The target is the DNA polymerase beta subunit from Thioalkalivibrio nitratireducens.

Target sequence: MRNASTIDPHTRSALAAFEPLVRKRYGAHFAGMVLFGSRARGDHRPDSDADVAIFIDATDDPIREQMDIAEDAYQVFLDTGVLIQPWVFTGRPDAPCASPAEGLLNAVEEEGLLF

Starting binder sequence: NKKQIKALIKELEAGIKKLEKAADDADNDDELLKAAKKLVLKWIVIMMLGEDGDEELIKKAKKLRKKLIKIMRKIAKRRKKKKKAAKKKKKKKK

A model of the two together, with the target as the first chain:
Amino acid sequence: MRNASTIDPHTRSALAAFEPLVRKRYGAHFAGMVLFGSRARGDHRPDSDADVAIFIDATDDPIREQMDIAEDAYQVFLDTGVLIQPWVFTGRPDAPCASPAEGLLNAVEEEGLLF
Amino acid sequence: NKKQIKALIKELEAGIKKLEKAADDADNDDELLKAAKKLVLKWIVIMMLGEDGDEELIKKAKKLRKKLIKIMRKIAKRRKKKKKAAKKKKKKKK
């Protein structure tokens, strides 16, 4: 997993606003966050999403998790102009649980930046 | 299943079309943003259910998201401007 040195300032500002909301929501269940997609690669356009994988240790209602975290992402969007697209997975960034969304997890592994 | 995903995409597409039309003339940006949030949640469900499914459906869902985000940015920017203007007006009318 690569570090955050390649993230542009606008994206970094949005992630800095988002991270505390995520940590507050999940508390001890929070296992990590990874930026991936065009903003992690550095080839994004100004209107690109910021794709963020959020890892938690478990959930019994993954649809509800996606709904709740999307509210936090929209607040960041209203405040910063960067739309964060959150994806909730279980496991850890270095050891994700198996998921039918393997394409997304592969992208997280290949281009993800821990922050 | 693919039948559910197709139905959700059809609902998403119809909702985005309504939102796009309303965004041109609307006075109620707060309600429009609430409607937009519901559409994004529907899109997230589609992507979670369809990740192991049909590439064509996933491509269509991704295009619809780009359209939805453009509309959301327009509404949010306008909403922010309106709230600033309303606040200033209230201070100075008397």
């Amino acid at each position: 997993m690569r570090n955050a040195s390649t993230i542009d300032p606008h994206t970094r500002s949005a992630l800095a606003a988002f991270e505390p909301l995520v940590r507050k929501r999940y508390g001890a269940h929070f296992a990590g966050m990874v930026l991936f997609g065009s903003r992690a690669r550095g080839d994004h356009r100004p209107d690109s999403d910021a794709d963020v994988a959020i890892f938690i240790d478990a959930t019994d209602d993954p649809i509800r998790e996606q709904m709740d975290i999307a509210e936090d992402a929209y607040q960041v969007f209203l405040d910063t102009g960067v739309l964060i697209q959150p994806w909730v997975f279980t496991g850890r960034p270095d050891a994700p649980c198996a998921s039918p969304a393997e394409g997304l997890l592969n992208a997280v592994e290949e281009e993800g930046l821990l922050f | 299943n693919k039948k559910q995903i197709k139905a959700l995409i059809k609902e998403l597409e119809a909702g985005i079309k309504k939102l796009e039309k309303a965004a041109d003339d609307a006075d109620n940006d707060d309600e429009l943003l609430k409607a937009a949030k519901k559409l994004v949640l529907k899109w997230i469900v589609i992507m979670m259910l369809g990740e192991d499914g049909d590439e064509e459906l996933i491509k269509k869902a991704k295009k619809l998201r780009k359209k939805l985000i453009k509309i959301m940015r327009k509404i949010a920017k306008r909403r922010k401007k309106k709230k600033k203007a309303a606040k200033k007006k209230k201070k100075k009318k008397k």

All structures and changes in binding described here come from computational predictions, and none has been measured.

## Design 1: E51→I

Replacing E51, in a loop of the binder, with isoleucine leaves predicted affinity about the same. The starting binder has no reliably modelled position on the target, and I51 finds no consistent partner there. Trading a negative charge for a hydrophobic branch brings no evident benefit, so the starting sequence remains the best design so far.

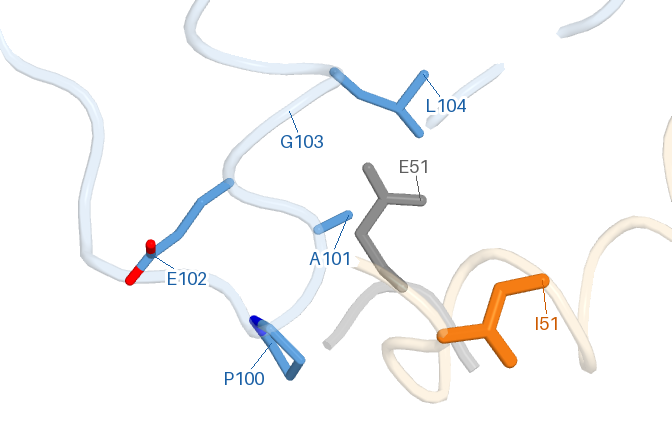
E51→I near target residues P100 to L104, with the old side chain in gray, the new one in orange and the target's residues in blue. Each close-up shows one of several predicted models, with close polar atoms joined by dashes; the text follows the consensus of the predictions, so the two can differ.

## Design 2: L41→N

The change L41→N, in the binder's second helix, is predicted to be harmless but no help. The small, polar asparagine only grazes target M67, A70 and E71. Because the starting pose is uncertain, there are no dependable leucine contacts to compare with these. The leucine stays.

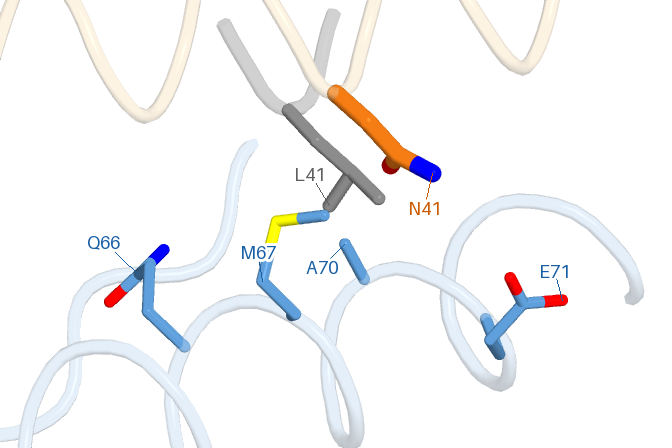
L41→N beside target Q66, M67, A70 and E71.

## Design 3: L33→A and K80→E

Together, L33→A in the binder's second helix and K80→E in its third are disfavored by the calculation. One removes most of a hydrophobic side chain, and the other reverses a charge. The binder's placement is uncertain both before and after, so contacts cannot show which matters. Both changes are dropped.

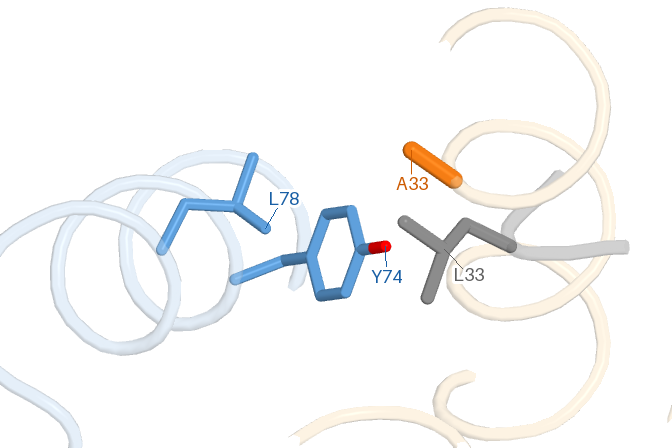
L33→A with target Y74 and L78.

## Design 4: L33→K, E51→R and D52→N

With L33→K in the binder's second helix and E51→R and D52→N in its loop, predicted affinity decreases. All three make an already lysine-rich binder more positive, and the first also gives up a leucine. No trustworthy pose emerges to explain the loss, and the set is discarded.

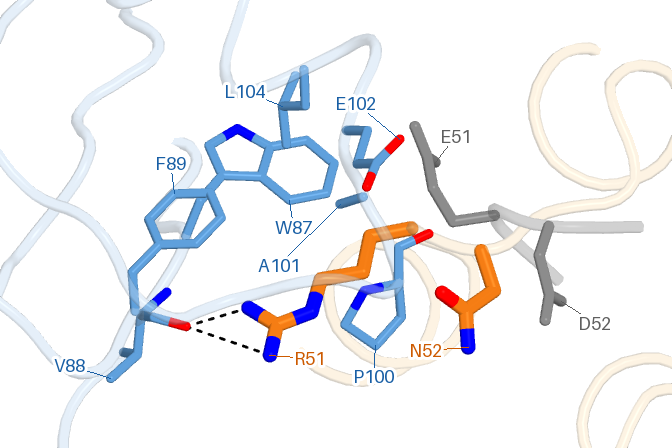
E51→R and D52→N near target W87, V88, F89, P100, A101, E102 and L104.

## Design 5: L41→F and E51→L

Combining L41→F in the binder's second helix with E51→L in its loop makes little difference to the calculation. The aromatic ring and the leucine both offer more nonpolar surface, yet the model still cannot settle where the binder sits. Neither change is kept.

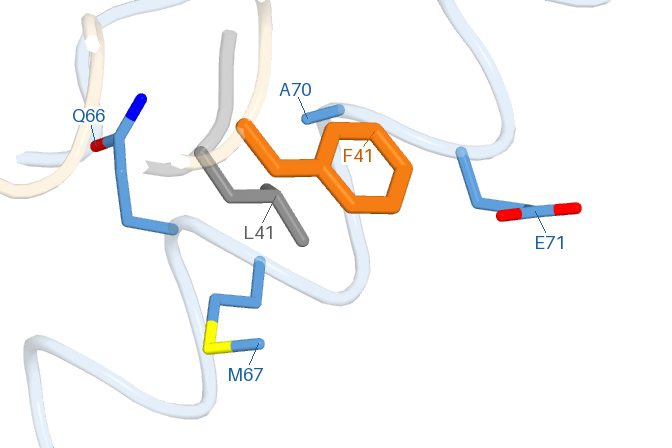
L41→F beside target Q66, M67, A70 and E71.

## Design 6: E51→T

The change E51→T is predicted to be neutral. Threonine is small and uncharged and can form hydrogen bonds, but like isoleucine at this binder loop position, it makes no lasting contact with the target. The starting sequence is still the best design so far.

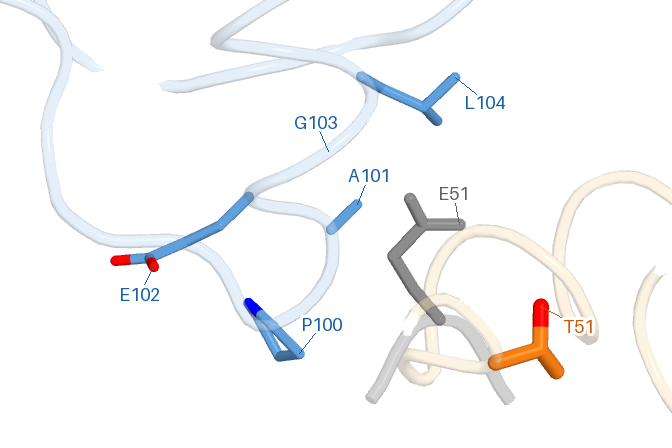
E51→T near target residues P100 to L104.

## Design 7: V40→T, A76→E and R79→Q

A binder carrying V40→T in its second helix and A76→E and R79→Q in its third is predicted to bind more weakly. Two nonpolar side chains become polar or charged, and a positive charge disappears. With the pose still unresolved, the loss cannot be traced to any one change, and all three are set aside.

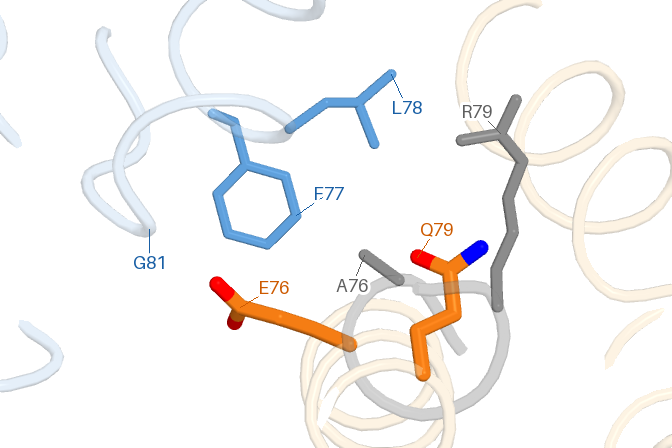
A76→E and R79→Q with target F77, L78 and G81.

## Design 8: L33→Y, E51→K and R73→K

The calculation disfavors the combination of L33→Y in the binder's second helix, E51→K in its loop and R73→K in its third helix. Again there is no dependable pose to interpret, and the changes are not kept. Alanine, lysine and tyrosine at binder position 33 have now each appeared in a disfavored design. This hints that leucine suits the position, although it has never been replaced alone.

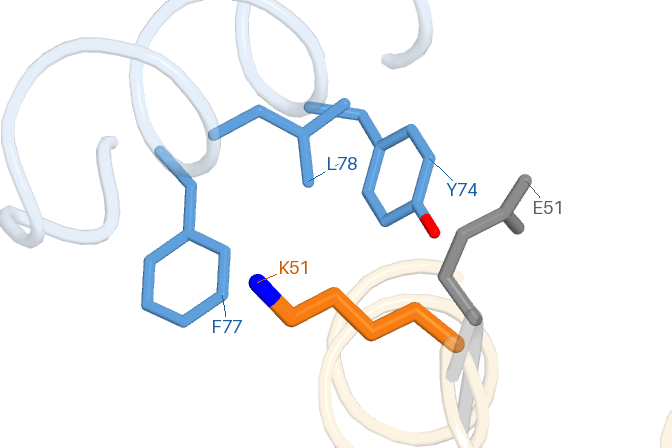
E51→K with target Y74, F77 and L78, with the old binder superimposed on the new pose.

## Design 9: E51→D

Shortening the binder's E51 to aspartate leaves predicted affinity essentially unchanged. The negative charge is preserved, and the placement stays uncertain. Hydrophobic, polar and acidic replacements have each been neutral on their own, which suggests that this loop position is not what limits the starting binder. E51 is retained.

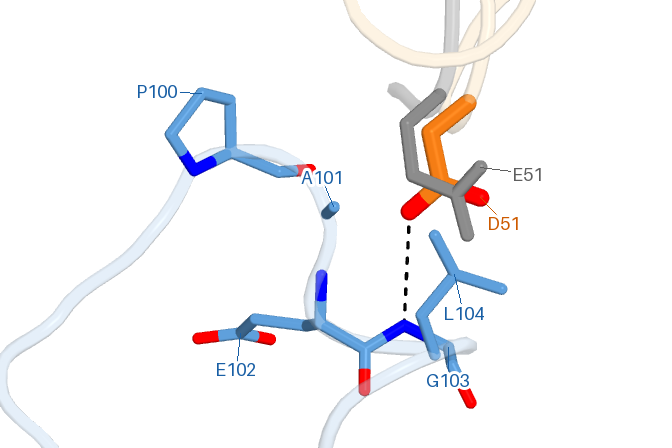
E51→D near target residues P100 to L104.

## Design 10: M72→A

With M72→A, in the binder's third helix, predicted affinity increases greatly. The methionine version has no reliable pose, whereas the alanine version docks with A72 against the ring of target F77.

A plausible inference is that the long methionine side chain keeps the helix from approaching this ring, while a single methyl group leaves room and still supplies a nonpolar contact. Alanine also favors helix formation. This is a single change, so the gain belongs to it, and the design becomes the best so far.

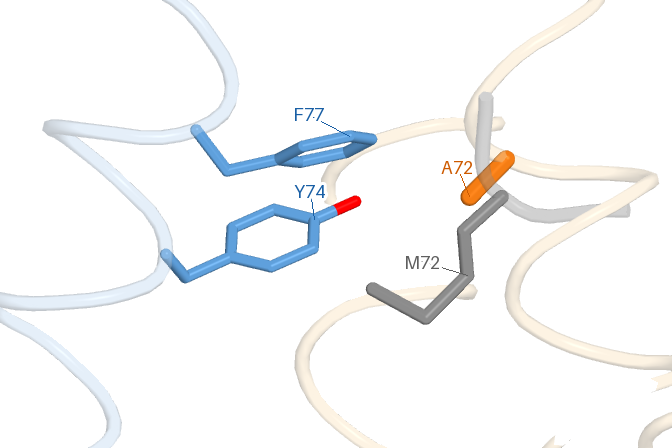
M72→A beside target Y74 and F77.

## Design 11: I58→V, R65→H and A76→L

Three changes in the binder's third helix, I58→V, R65→H and A76→L, are together predicted to be helpful. Binder position 58 has no consistent target contact with either side chain. Binder R65 forms a salt bridge with target D49 and a hydrogen bond to target Q85; the shorter H65 gives these up but hydrogen-bonds to D49. Meanwhile, binder W43 comes to rest against Q85.

At binder position 76, alanine only brushes target L78, whereas leucine packs against both F77 and L78. Covering these hydrophobic side chains is a reasonable explanation for the gain, though no design separates it from the other changes. All three are carried forward in the new best design so far.

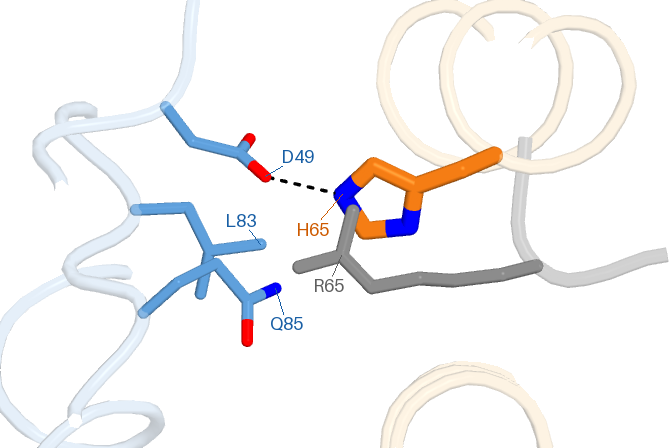
R65→H with target D49, L83 and Q85.

## Design 12: I44→T

The change I44→T, in the binder's second helix, has little effect on predicted affinity. Threonine branches close to the backbone, as isoleucine does, and it maintains the packing against target Q66, a polar residue that can plausibly accommodate either neighbor. Elsewhere, the salt bridge between binder K37 and target E71 disappears without an evident net cost. With nothing gained, I44 stays.

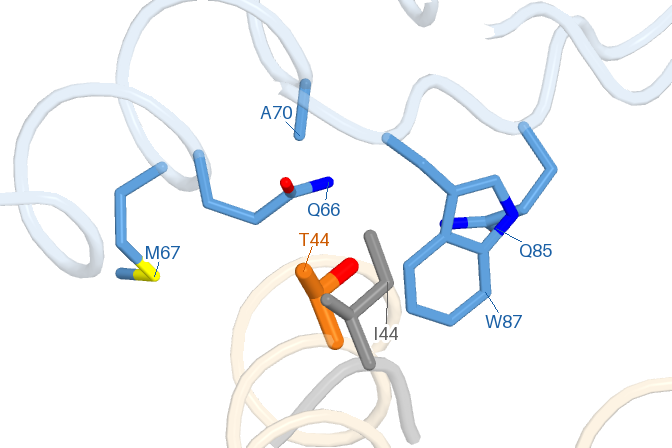
I44→T among target Q66, M67, A70, Q85 and W87.

## Design 13: K34→E and K91→G

The pair K34→E, in the binder's second helix, and K91→G, near the end of its third, is predicted to be harmless. Neither position holds a contact with the target before or after, which probably explains why a charge reversal and the loss of a side chain go unnoticed. Design 11 remains the best so far.

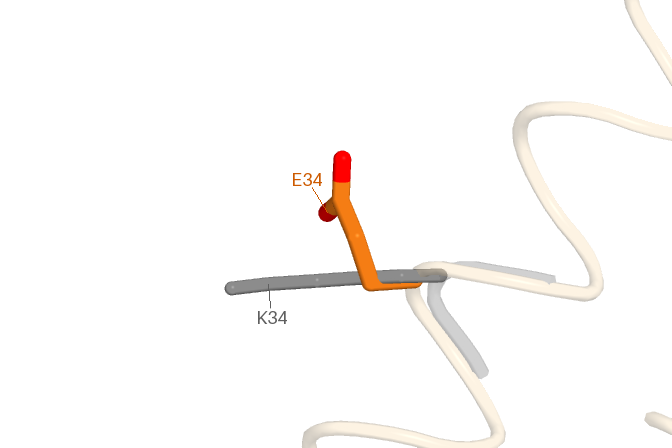
K34→E, with no target residue close enough to be drawn.

## Design 14: K37→F

The change K37→F, in the binder's second helix, is strongly disfavored by the calculation. Lysine does several jobs here: it forms a salt bridge with target E71, lies against target Y74 and shares a backbone hydrogen bond with that tyrosine. Phenylalanine packs against target A70, A73, Y74 and L83 but loses both polar interactions.

The effects spread. Binder L33 loses its backbone hydrogen bond with target Y74 and its contact with target L78, and binder W43 leaves target Q85. Binder I44 and M47 gain contact with target W87, but binder R73 ends up near target R39, a like charge. Since design 12 loses the E71 salt bridge at little cost, the likelier explanation is that the bulky ring unsettles the wider fit. K37 is retained.

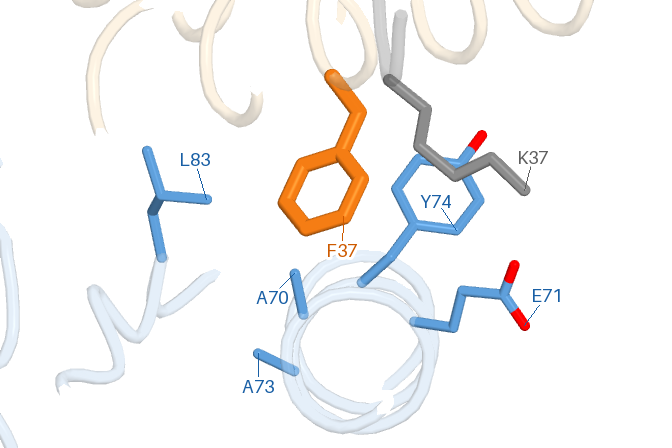
K37→F among target A70, E71, A73, Y74 and L83.

## Design 15: K34→E and I69→V

With K34→E in its second helix and I69→V in its third, the binder is predicted to bind more tightly. Position 34 again stays clear of the target. Binder I69 packs against target L83, while valine, one carbon smaller, only lightly contacts target D47, D49 and L83. New packing appears elsewhere: binder I44 meets target Q85, binder M47 meets target W87, and binder K70 meets target D47.

The smaller side chain may let both helices settle more closely. The neutral result of design 13, which also contains K34→E, points toward I69→V as the cause, but valine is never tested alone. Both changes are kept, making this the best design so far.

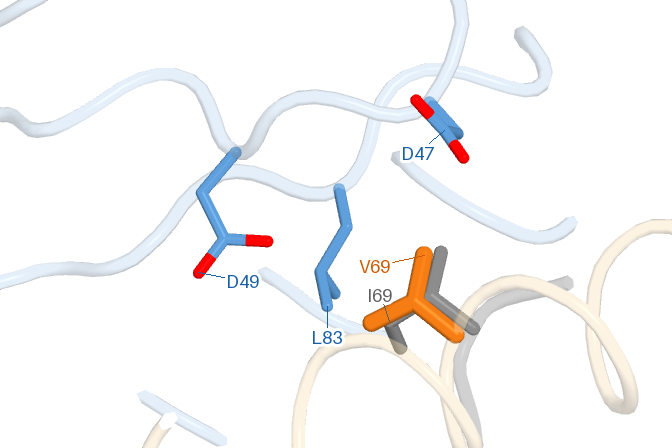
I69→V beside target D47, D49 and L83.

## Design 16: A36→V

The change A36→V, in the binder's second helix, is predicted to be harmful. Alanine just reaches target Y74, and valine packs against it more fully. However, binder I44 loses its contact with target Q85, and binder K70 loses its contact with target D47, both gained in design 15. The added bulk may prop the binder away from the surface, and valine is also less suited to a helix. A36 is retained.

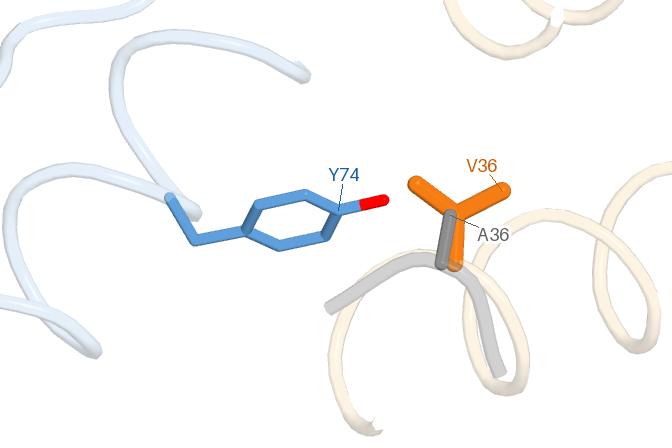
A36→V beside target Y74.

## What the target asks of a binder

Design 15 is the best overall, with K34→E, I58→V, R65→H, I69→V, M72→A and A76→L. The calculation strongly favors it over the starting binder and models its interface with confidence.

Final binder sequence: NKKQIKALIKELEAGIKKLEKAADDADNDDELLEAAKKLVLKWIVIMMLGEDGDEELVKKAKKLHKKLVKIARKILKRRKKKKKAAKKKKKKKK

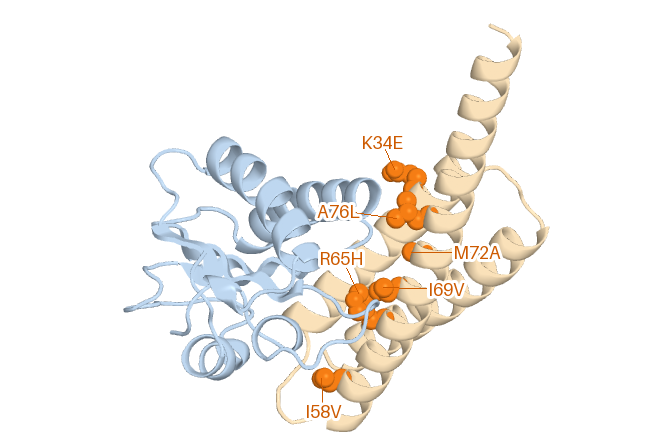
The final complex, with the target in pale blue, the binder in pale orange and the side chains that differ from the start as orange spheres.

The predictions favor a binder that lays two helices on the target. Along the binder's second helix, hydrophobic side chains carry much of the interface. L41, I44, V45 and M48 together cover target I63, Q66, M67, A70, E71 and P100, while W43, I44 and M47 cover the strand bearing target Q85 and W87. Position 44 also tolerates threonine. Binder L33 rests on target L78, and binder K37 offers a flexible, positively charged side chain that lies along target Y74 and reaches E71.

On the binder's third helix, the clearest preference is for a small residue at position 72, facing target F77. The favored design pairs this with leucine at 76 against target F77 and L78, and valine at 69, though each arrives alongside other changes. Polar side chains meet the target's loops: binder H65 hydrogen-bonds to D49, binder K70 lies against D47, and binder R73 hydrogen-bonds to the backbone of P46 and G81.

The predictions argue against methionine at binder position 72, phenylalanine at 37 and valine at 36, and more tentatively against replacing L33. Positions 51 and 91 show little to gain. Around target Y74 and F77, extra bulk appears useful only where it leaves the rest of the interface seated.